Scientist: The target is a head-tail connector protein from Beijerinckiaceae, possibly just one domain of it: MTDYIDLADLKAHLNIIGNDDDELLNSKISAASEWIDTWILPLDPLLPVPNPLREAVRKLAADFYEHRESSNNEATIETQFDVFILLLPYREFEF

The starting binder is a nanobody, numbered sequentially along its chain: QVQLQESGGGLVQAGGSLRLSCAKSGRTFSILIMGWFRQAPGKEREFVAAIDWSGGRTNYADSVKGRFTILRDKGMNTAYLQMNSLEPEDTAVYYCAADLFDLNTGGPQSFWGQGTQVTVSS

How does it sit?

Colleague: All structures and binding outcomes here are predictions from modeled complexes, not measurements. The binder's CDR1 and CDR3 loops cover a largely hydrophobic helical surface that includes target Phe81, Phe84 and Leu88. The target's tail, carrying Arg91, Phe93 and Phe95, lies across the binder's loops and framework. Each round alters the template, meaning the best design so far.

Scientist: The first change is Asp99 to Glu in CDR3, where the aspartate forms a salt bridge with target Arg91. What happens?

Colleague: It is computed to be favorable and enters the template. The salt bridge remains, and the extra methylene may let the acid reach Arg91 with less strain.

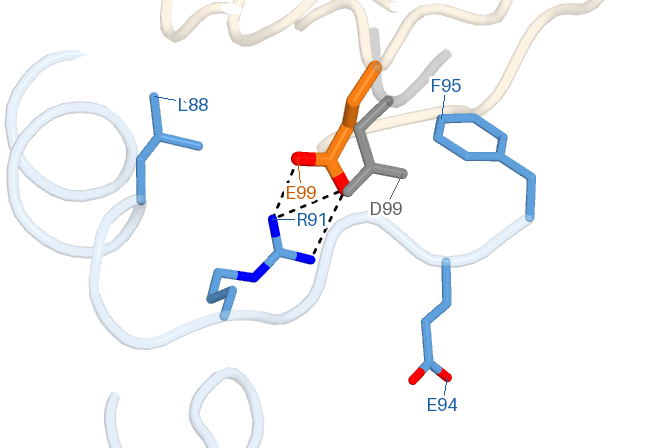
Asp99 to Glu near target Arg91, Glu94 and Phe95, with the old side chain gray, the new one orange and target residues blue. These views use one predicted model apiece and draw its polar contacts as dashes; the text follows the consensus of the predictions, so the two can differ.

Scientist: In CDR2, Asp52 rests against target Leu88. What about Asp52 to Arg?

Colleague: That is predicted to be deleterious. The arginine only grazes target Leu88, Pro89 and Phe93, and binder Arg57 leaves Pro89. A second positive charge may displace that neighbor.

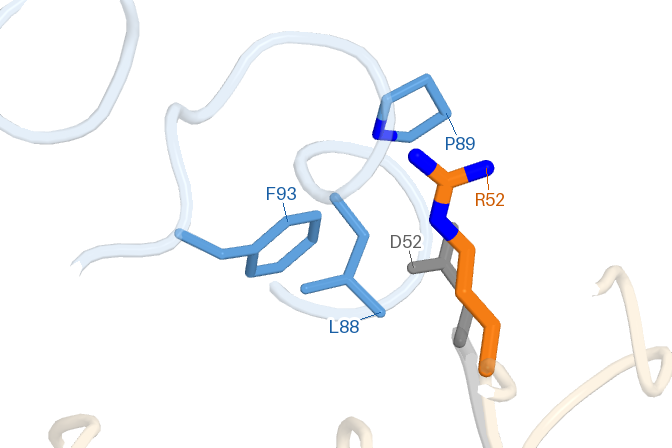
Asp52 to Arg beside target Leu88, Pro89 and Phe93.

Scientist: And Thr105 to Leu, where the CDR3 threonine just brushes target Ile77?

Colleague: The prediction is neutral, so threonine stays. Leucine makes the same glancing contact, apparently burying little of its added hydrophobic surface.

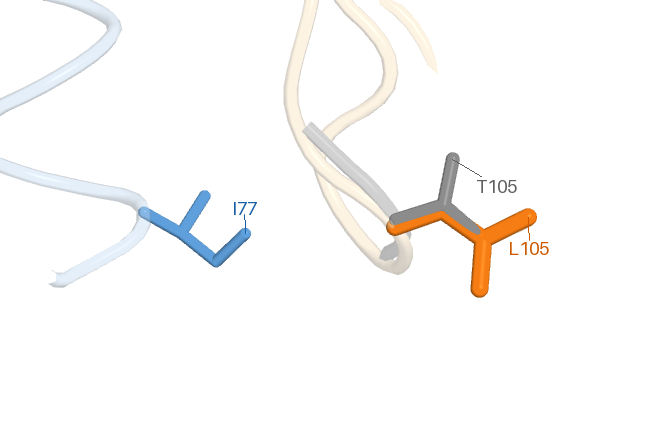
Thr105 to Leu near target Ile77.

Scientist: Pro108 in CDR3 lies against target Trp39 and Phe84. How does Pro108 to Asp fare?

Colleague: It is computed to be strongly unfavorable, with no reliable binding pose. Proline stiffens a loop and sits well against aromatic rings, and a charged aspartate probably sacrifices both advantages.

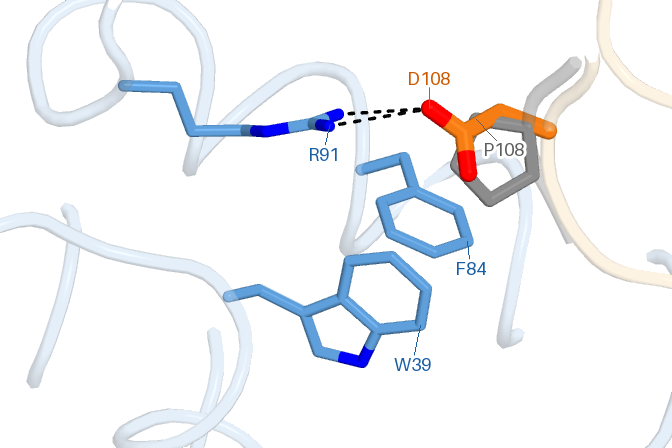
Pro108 to Asp with target Trp39, Phe84 and Arg91.

Scientist: Next is Phe101 to Tyr. This CDR3 ring contacts target Ile77, Gln80, Phe81 and Phe84.

Colleague: A deleterious effect is predicted, and the binder's placement becomes uncertain. The hydroxyl at the ring's tip may be hard to accommodate in these mostly nonpolar surroundings.

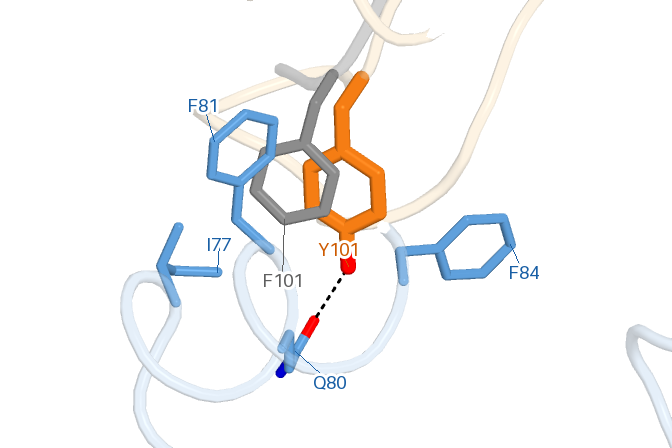
Phe101 to Tyr among target Ile77, Gln80, Phe81 and Phe84.

Scientist: What about Glu99 to Gly, at the salt bridge with target Arg91?

Colleague: This is predicted to be strongly deleterious, leaving no dependable pose. Glycine cannot pair with Arg91 and may also loosen CDR3, so the acid looks like an anchor.

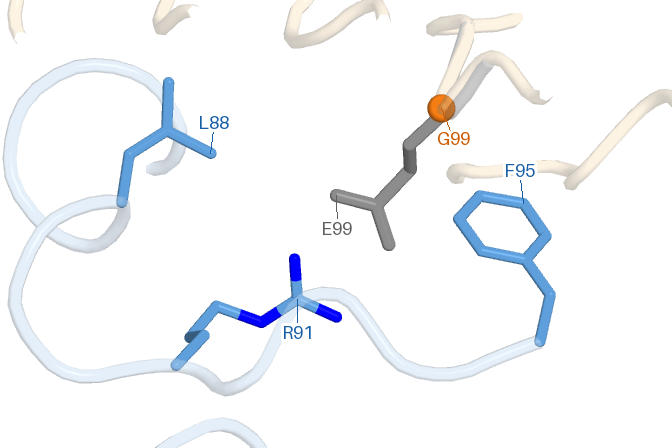
Glu99 to Gly, with the variant laid onto the earlier design's pose, near target Leu88, Arg91 and Phe95.

Scientist: Asn104 in CDR3 hardly reaches target Ile77. What does Asn104 to Arg do?

Colleague: It is predicted to be neutral and is not kept. Arginine also just skims Ile77, probably leaving its charge in solvent.

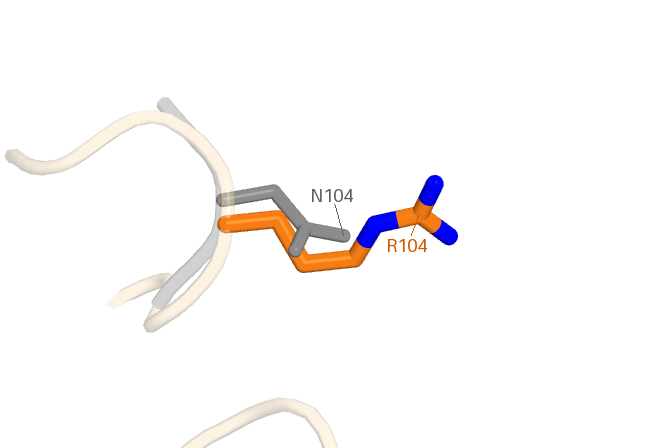
Asn104 to Arg, with no target residue close enough to be drawn.

Scientist: Now Ile33 to Thr in CDR1, where isoleucine packs against target Phe93.

Colleague: The change is computed to be favorable, and the template takes it. Thr33 touches both Phe93 and Phe95. Target Phe93 trades binder Phe37 and Phe47 for Asp52, target Phe95 meets binder Ala50, and binder Arg57 gains a hydrogen bond to the backbone of target Arg91. The smaller side chain seems to let the tail settle toward CDR2.

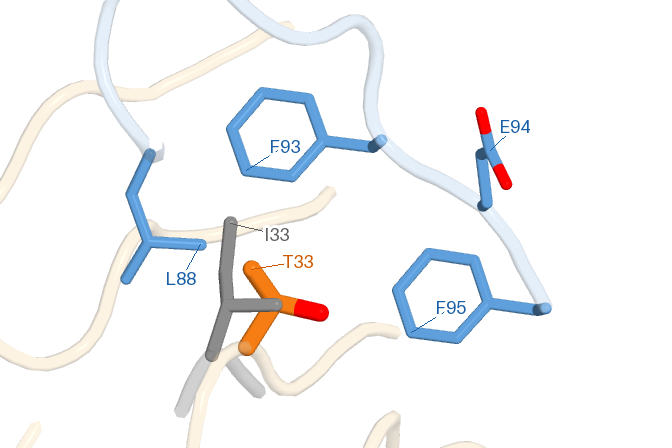
Ile33 to Thr beside target Leu88, Phe93 and Phe95.

Scientist: Binder Asp52 now touches target Leu88 and Phe93. What about Asp52 to Thr?

Colleague: That is computed to be unfavorable. Threonine keeps no stable target contact, and Arg57 loses its hydrogen bond to Arg91. Both replacements for Asp52 disturb Arg57, suggesting that the acid helps position it.

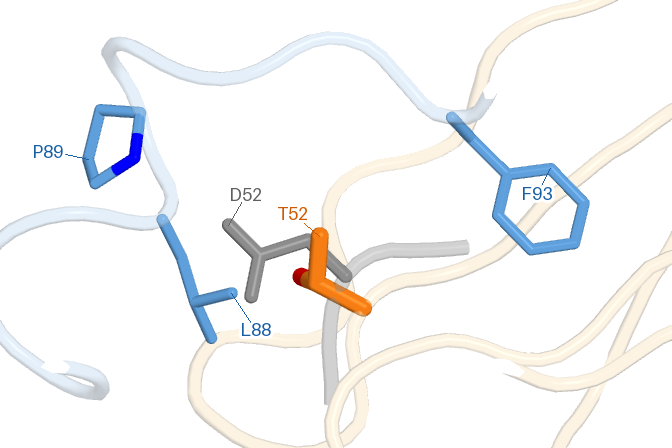
Asp52 to Thr near target Leu88, Pro89 and Phe93.

Scientist: Arg57 itself hydrogen-bonds to the backbone of target Leu88 and Arg91 and lies against Phe93. How does Arg57 to Asn do?

Colleague: The predicted effect is deleterious. Asparagine has no lasting hold on the target, probably because it is too short. Target Phe93 shifts from binder Asp52 and Asn59 to Phe37, and Phe95 leaves Ala50.

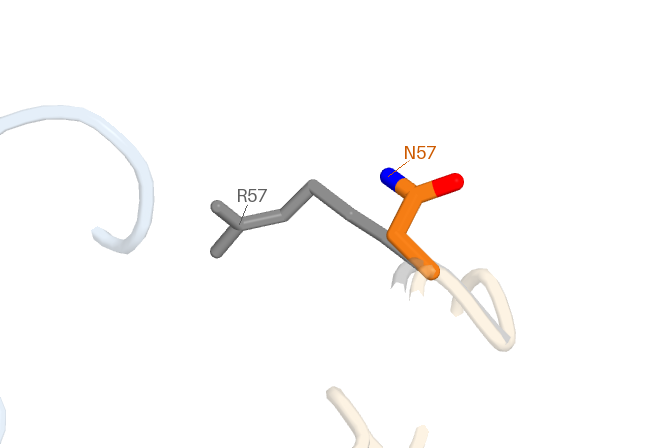
Arg57 to Asn, with the old binder laid onto the new pose and no target residue close enough to be drawn.

Scientist: And Arg57 to Met, at those same contacts?

Colleague: It too is computed to be unfavorable. Methionine makes no persistent contact, the same neighboring contacts vanish, and Phe93 moves against binder Phe37, Phe47 and Ala97. Length without hydrogen-bond donors appears insufficient.

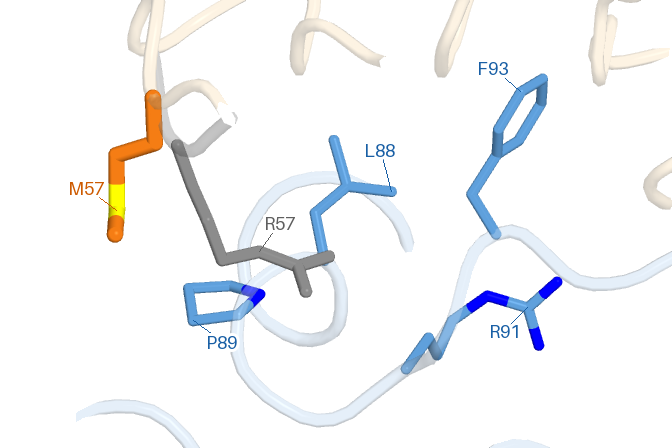
Arg57 to Met near target Leu88, Pro89, Arg91 and Phe93.

Scientist: What about Arg57 to Thr?

Colleague: Threonine is likewise predicted to be deleterious. It fails to engage the target, and Phe93 again slips toward binder Phe37 and Phe47. Arginine, which stays, seems to combine the reach and the donors needed to pin the tail.

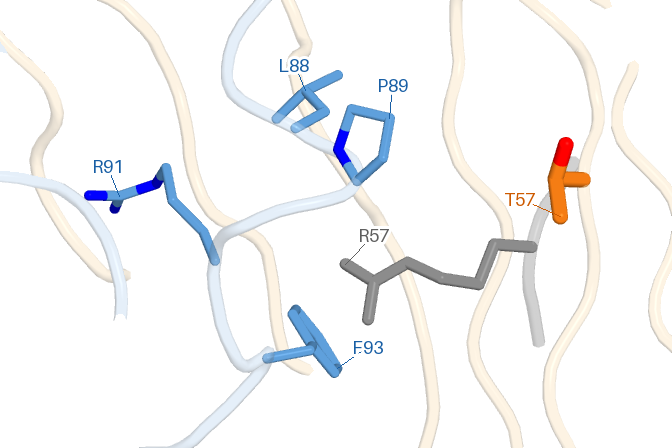
Arg57 to Thr near target Leu88, Pro89, Arg91 and Phe93.

Scientist: Gly106 in CDR3 lightly touches target Ile77 and Gln80. What comes of Gly106 to Thr?

Colleague: It is computed to be highly unfavorable. Threonine only brushes Gln80, so contacts explain little. The loop may need a backbone shape that glycine adopts easily.

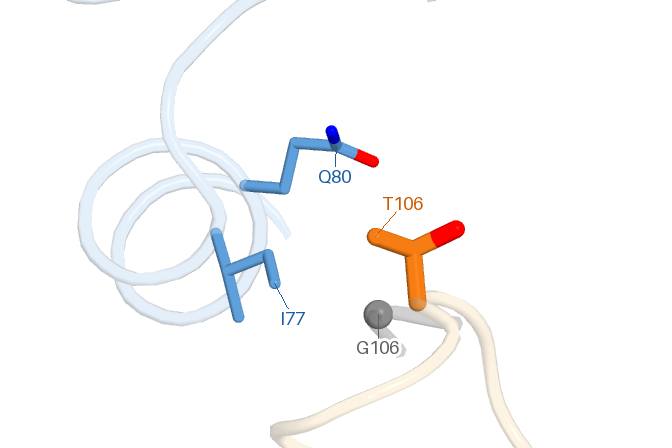
Gly106 to Thr beside target Ile77 and Gln80.

Scientist: Then Leu103 to Met, where the CDR3 leucine grazes target Ile77?

Colleague: That is predicted to be beneficial and is carried forward. Methionine packs against both Ile77 and Phe81, its flexible, unbranched chain probably reaching surface that leucine misses.

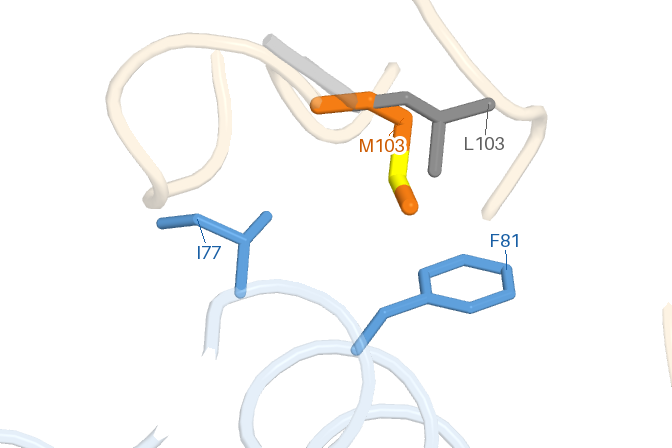
Leu103 to Met with target Ile77 and Phe81.

Scientist: Binder Phe101 now sits against target Gln80, Phe81 and Phe84. What about Phe101 to Ile?

Colleague: A strongly deleterious result is predicted, without a trustworthy pose. Isoleucine is hydrophobic, but its shorter, branched shape probably cannot replace a flat ring among the target's aromatics.

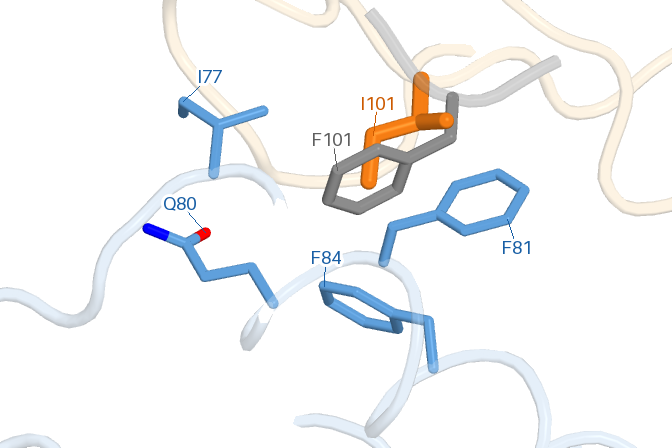
Phe101 to Ile among target Ile77, Gln80, Phe81 and Phe84.

Scientist: Ala97, at the base of CDR3, contacts target Phe95. How about Ala97 to Ile?

Colleague: It is computed to be very unfavorable. Isoleucine touches both Phe93 and Phe95, but Phe95 loses binder Thr33 and Ala50, while Phe93 exchanges Arg57 for Phe47. The added bulk seems to push the tail out of its seat.

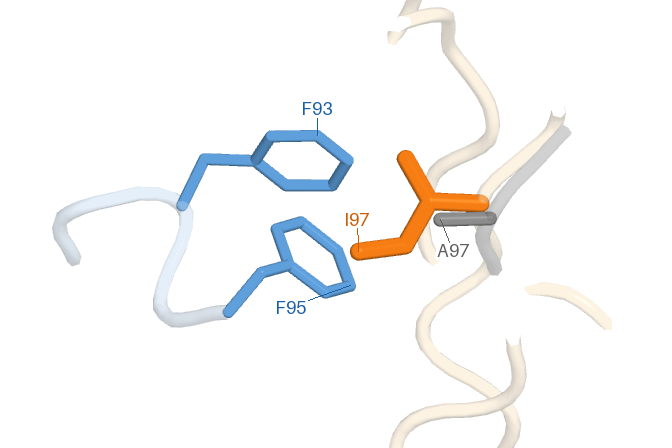
Ala97 to Ile against target Phe93 and Phe95.

Scientist: And Asn59 to Leu in CDR2, where asparagine meets target Phe93?

Colleague: This one is predicted to be neutral, so asparagine remains. Leucine keeps the Phe93 contact, while binder Asp52 loses Leu88 and Met103 loses Ile77. Extra hydrophobicity here seems to bring no net gain.

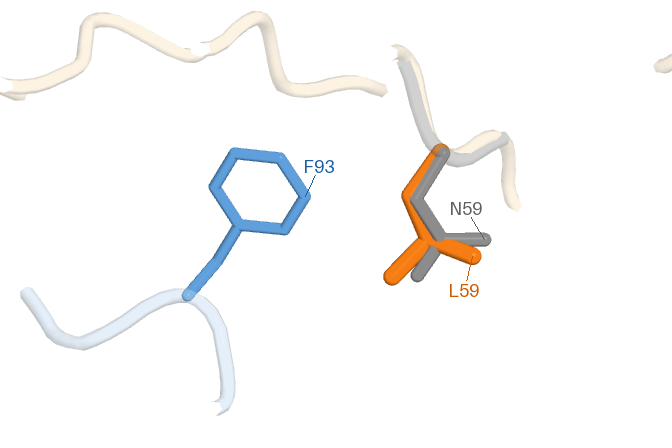
Asn59 to Leu beside target Phe93.

Scientist: What about Gly106 to Asn, at that light contact with target Ile77 and Gln80?

Colleague: The computed outcome is strongly unfavorable, even though asparagine packs against both. As with threonine, the likely cost lies in loop shape or crowding, which added contact does not repay.

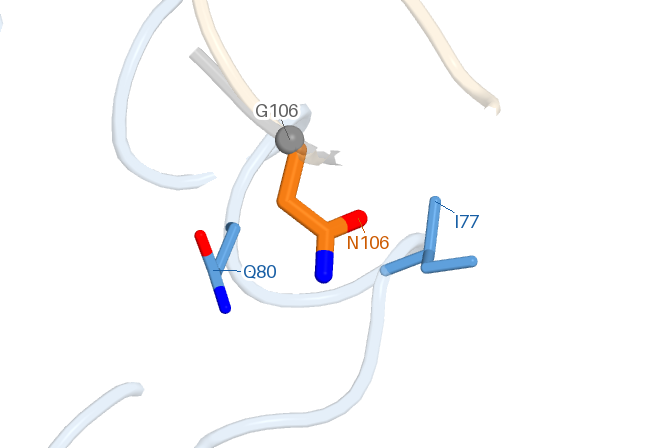
Gly106 to Asn beside target Ile77 and Gln80.

Scientist: And Phe101 to Trp, where the ring rests on target Gln80, Phe81 and Phe84?

Colleague: It is predicted to be neutral, and phenylalanine stays. Tryptophan keeps those contacts and adds target Trp35, while Met103 loses Ile77, perhaps an even trade. The site seems to accept a larger aromatic more readily than a hydroxyl tip or a branched aliphatic chain.

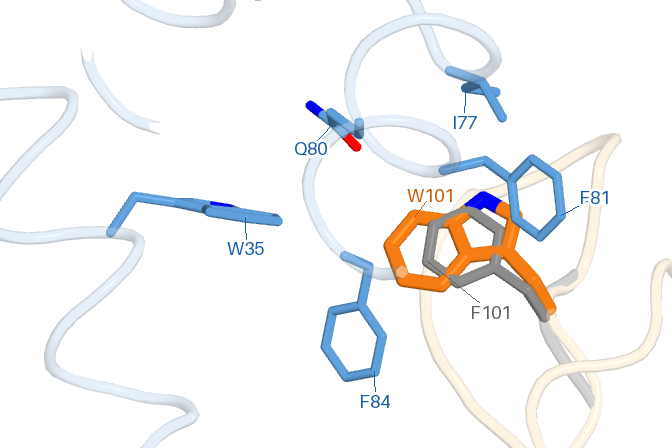
Phe101 to Trp among target Trp35, Gln80, Phe81 and Phe84.

Scientist: Which design is best overall?

Colleague: The template carrying Asp99 to Glu, Ile33 to Thr and Leu103 to Met. It is computed to be far more favorable than the start, with moderate confidence in its interface.

Its sequence is: QVQLQESGGGLVQAGGSLRLSCAKSGRTFSILTMGWFRQAPGKEREFVAAIDWSGGRTNYADSVKGRFTILRDKGMNTAYLQMNSLEPEDTAVYYCAAELFDMNTGGPQSFWGQGTQVTVSS

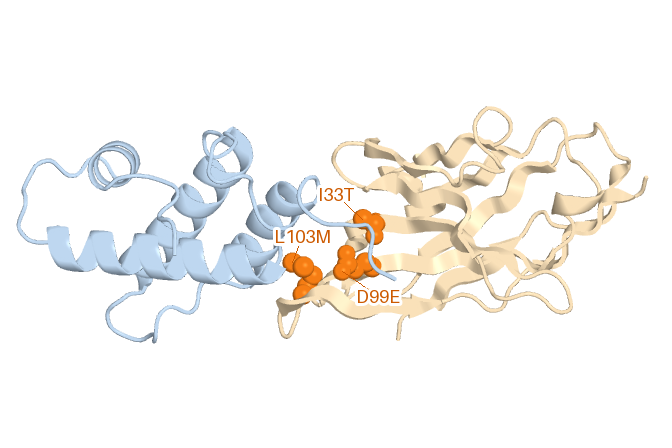
The final complex, with the target pale blue, the binder pale orange and the side chains that differ from the start as orange spheres.

Scientist: So what does this target want from a binder?

Colleague: On the target's helical surface, the predictions favor nonpolar packing: phenylalanine or tryptophan at binder position 101, methionine at 103 against target Ile77 and Phe81, and proline at 108 against Trp39 and Phe84.

For the tail, they favor an acid at binder position 99 to pair with target Arg91, preferably glutamate, even with target Glu94's like charge nearby. They also favor binder Arg57 gripping the target's backbone, with Asp52 alongside, and small residues at 33 and 97 that leave room for target Phe93 and Phe95.

They argue against bulk at 97, a side chain at 106, aspartate at 108, tyrosine or isoleucine at 101, and the loss of Asp52, Arg57 or the acid at 99. The changes tried at 59, 104 and 105 make little predicted difference.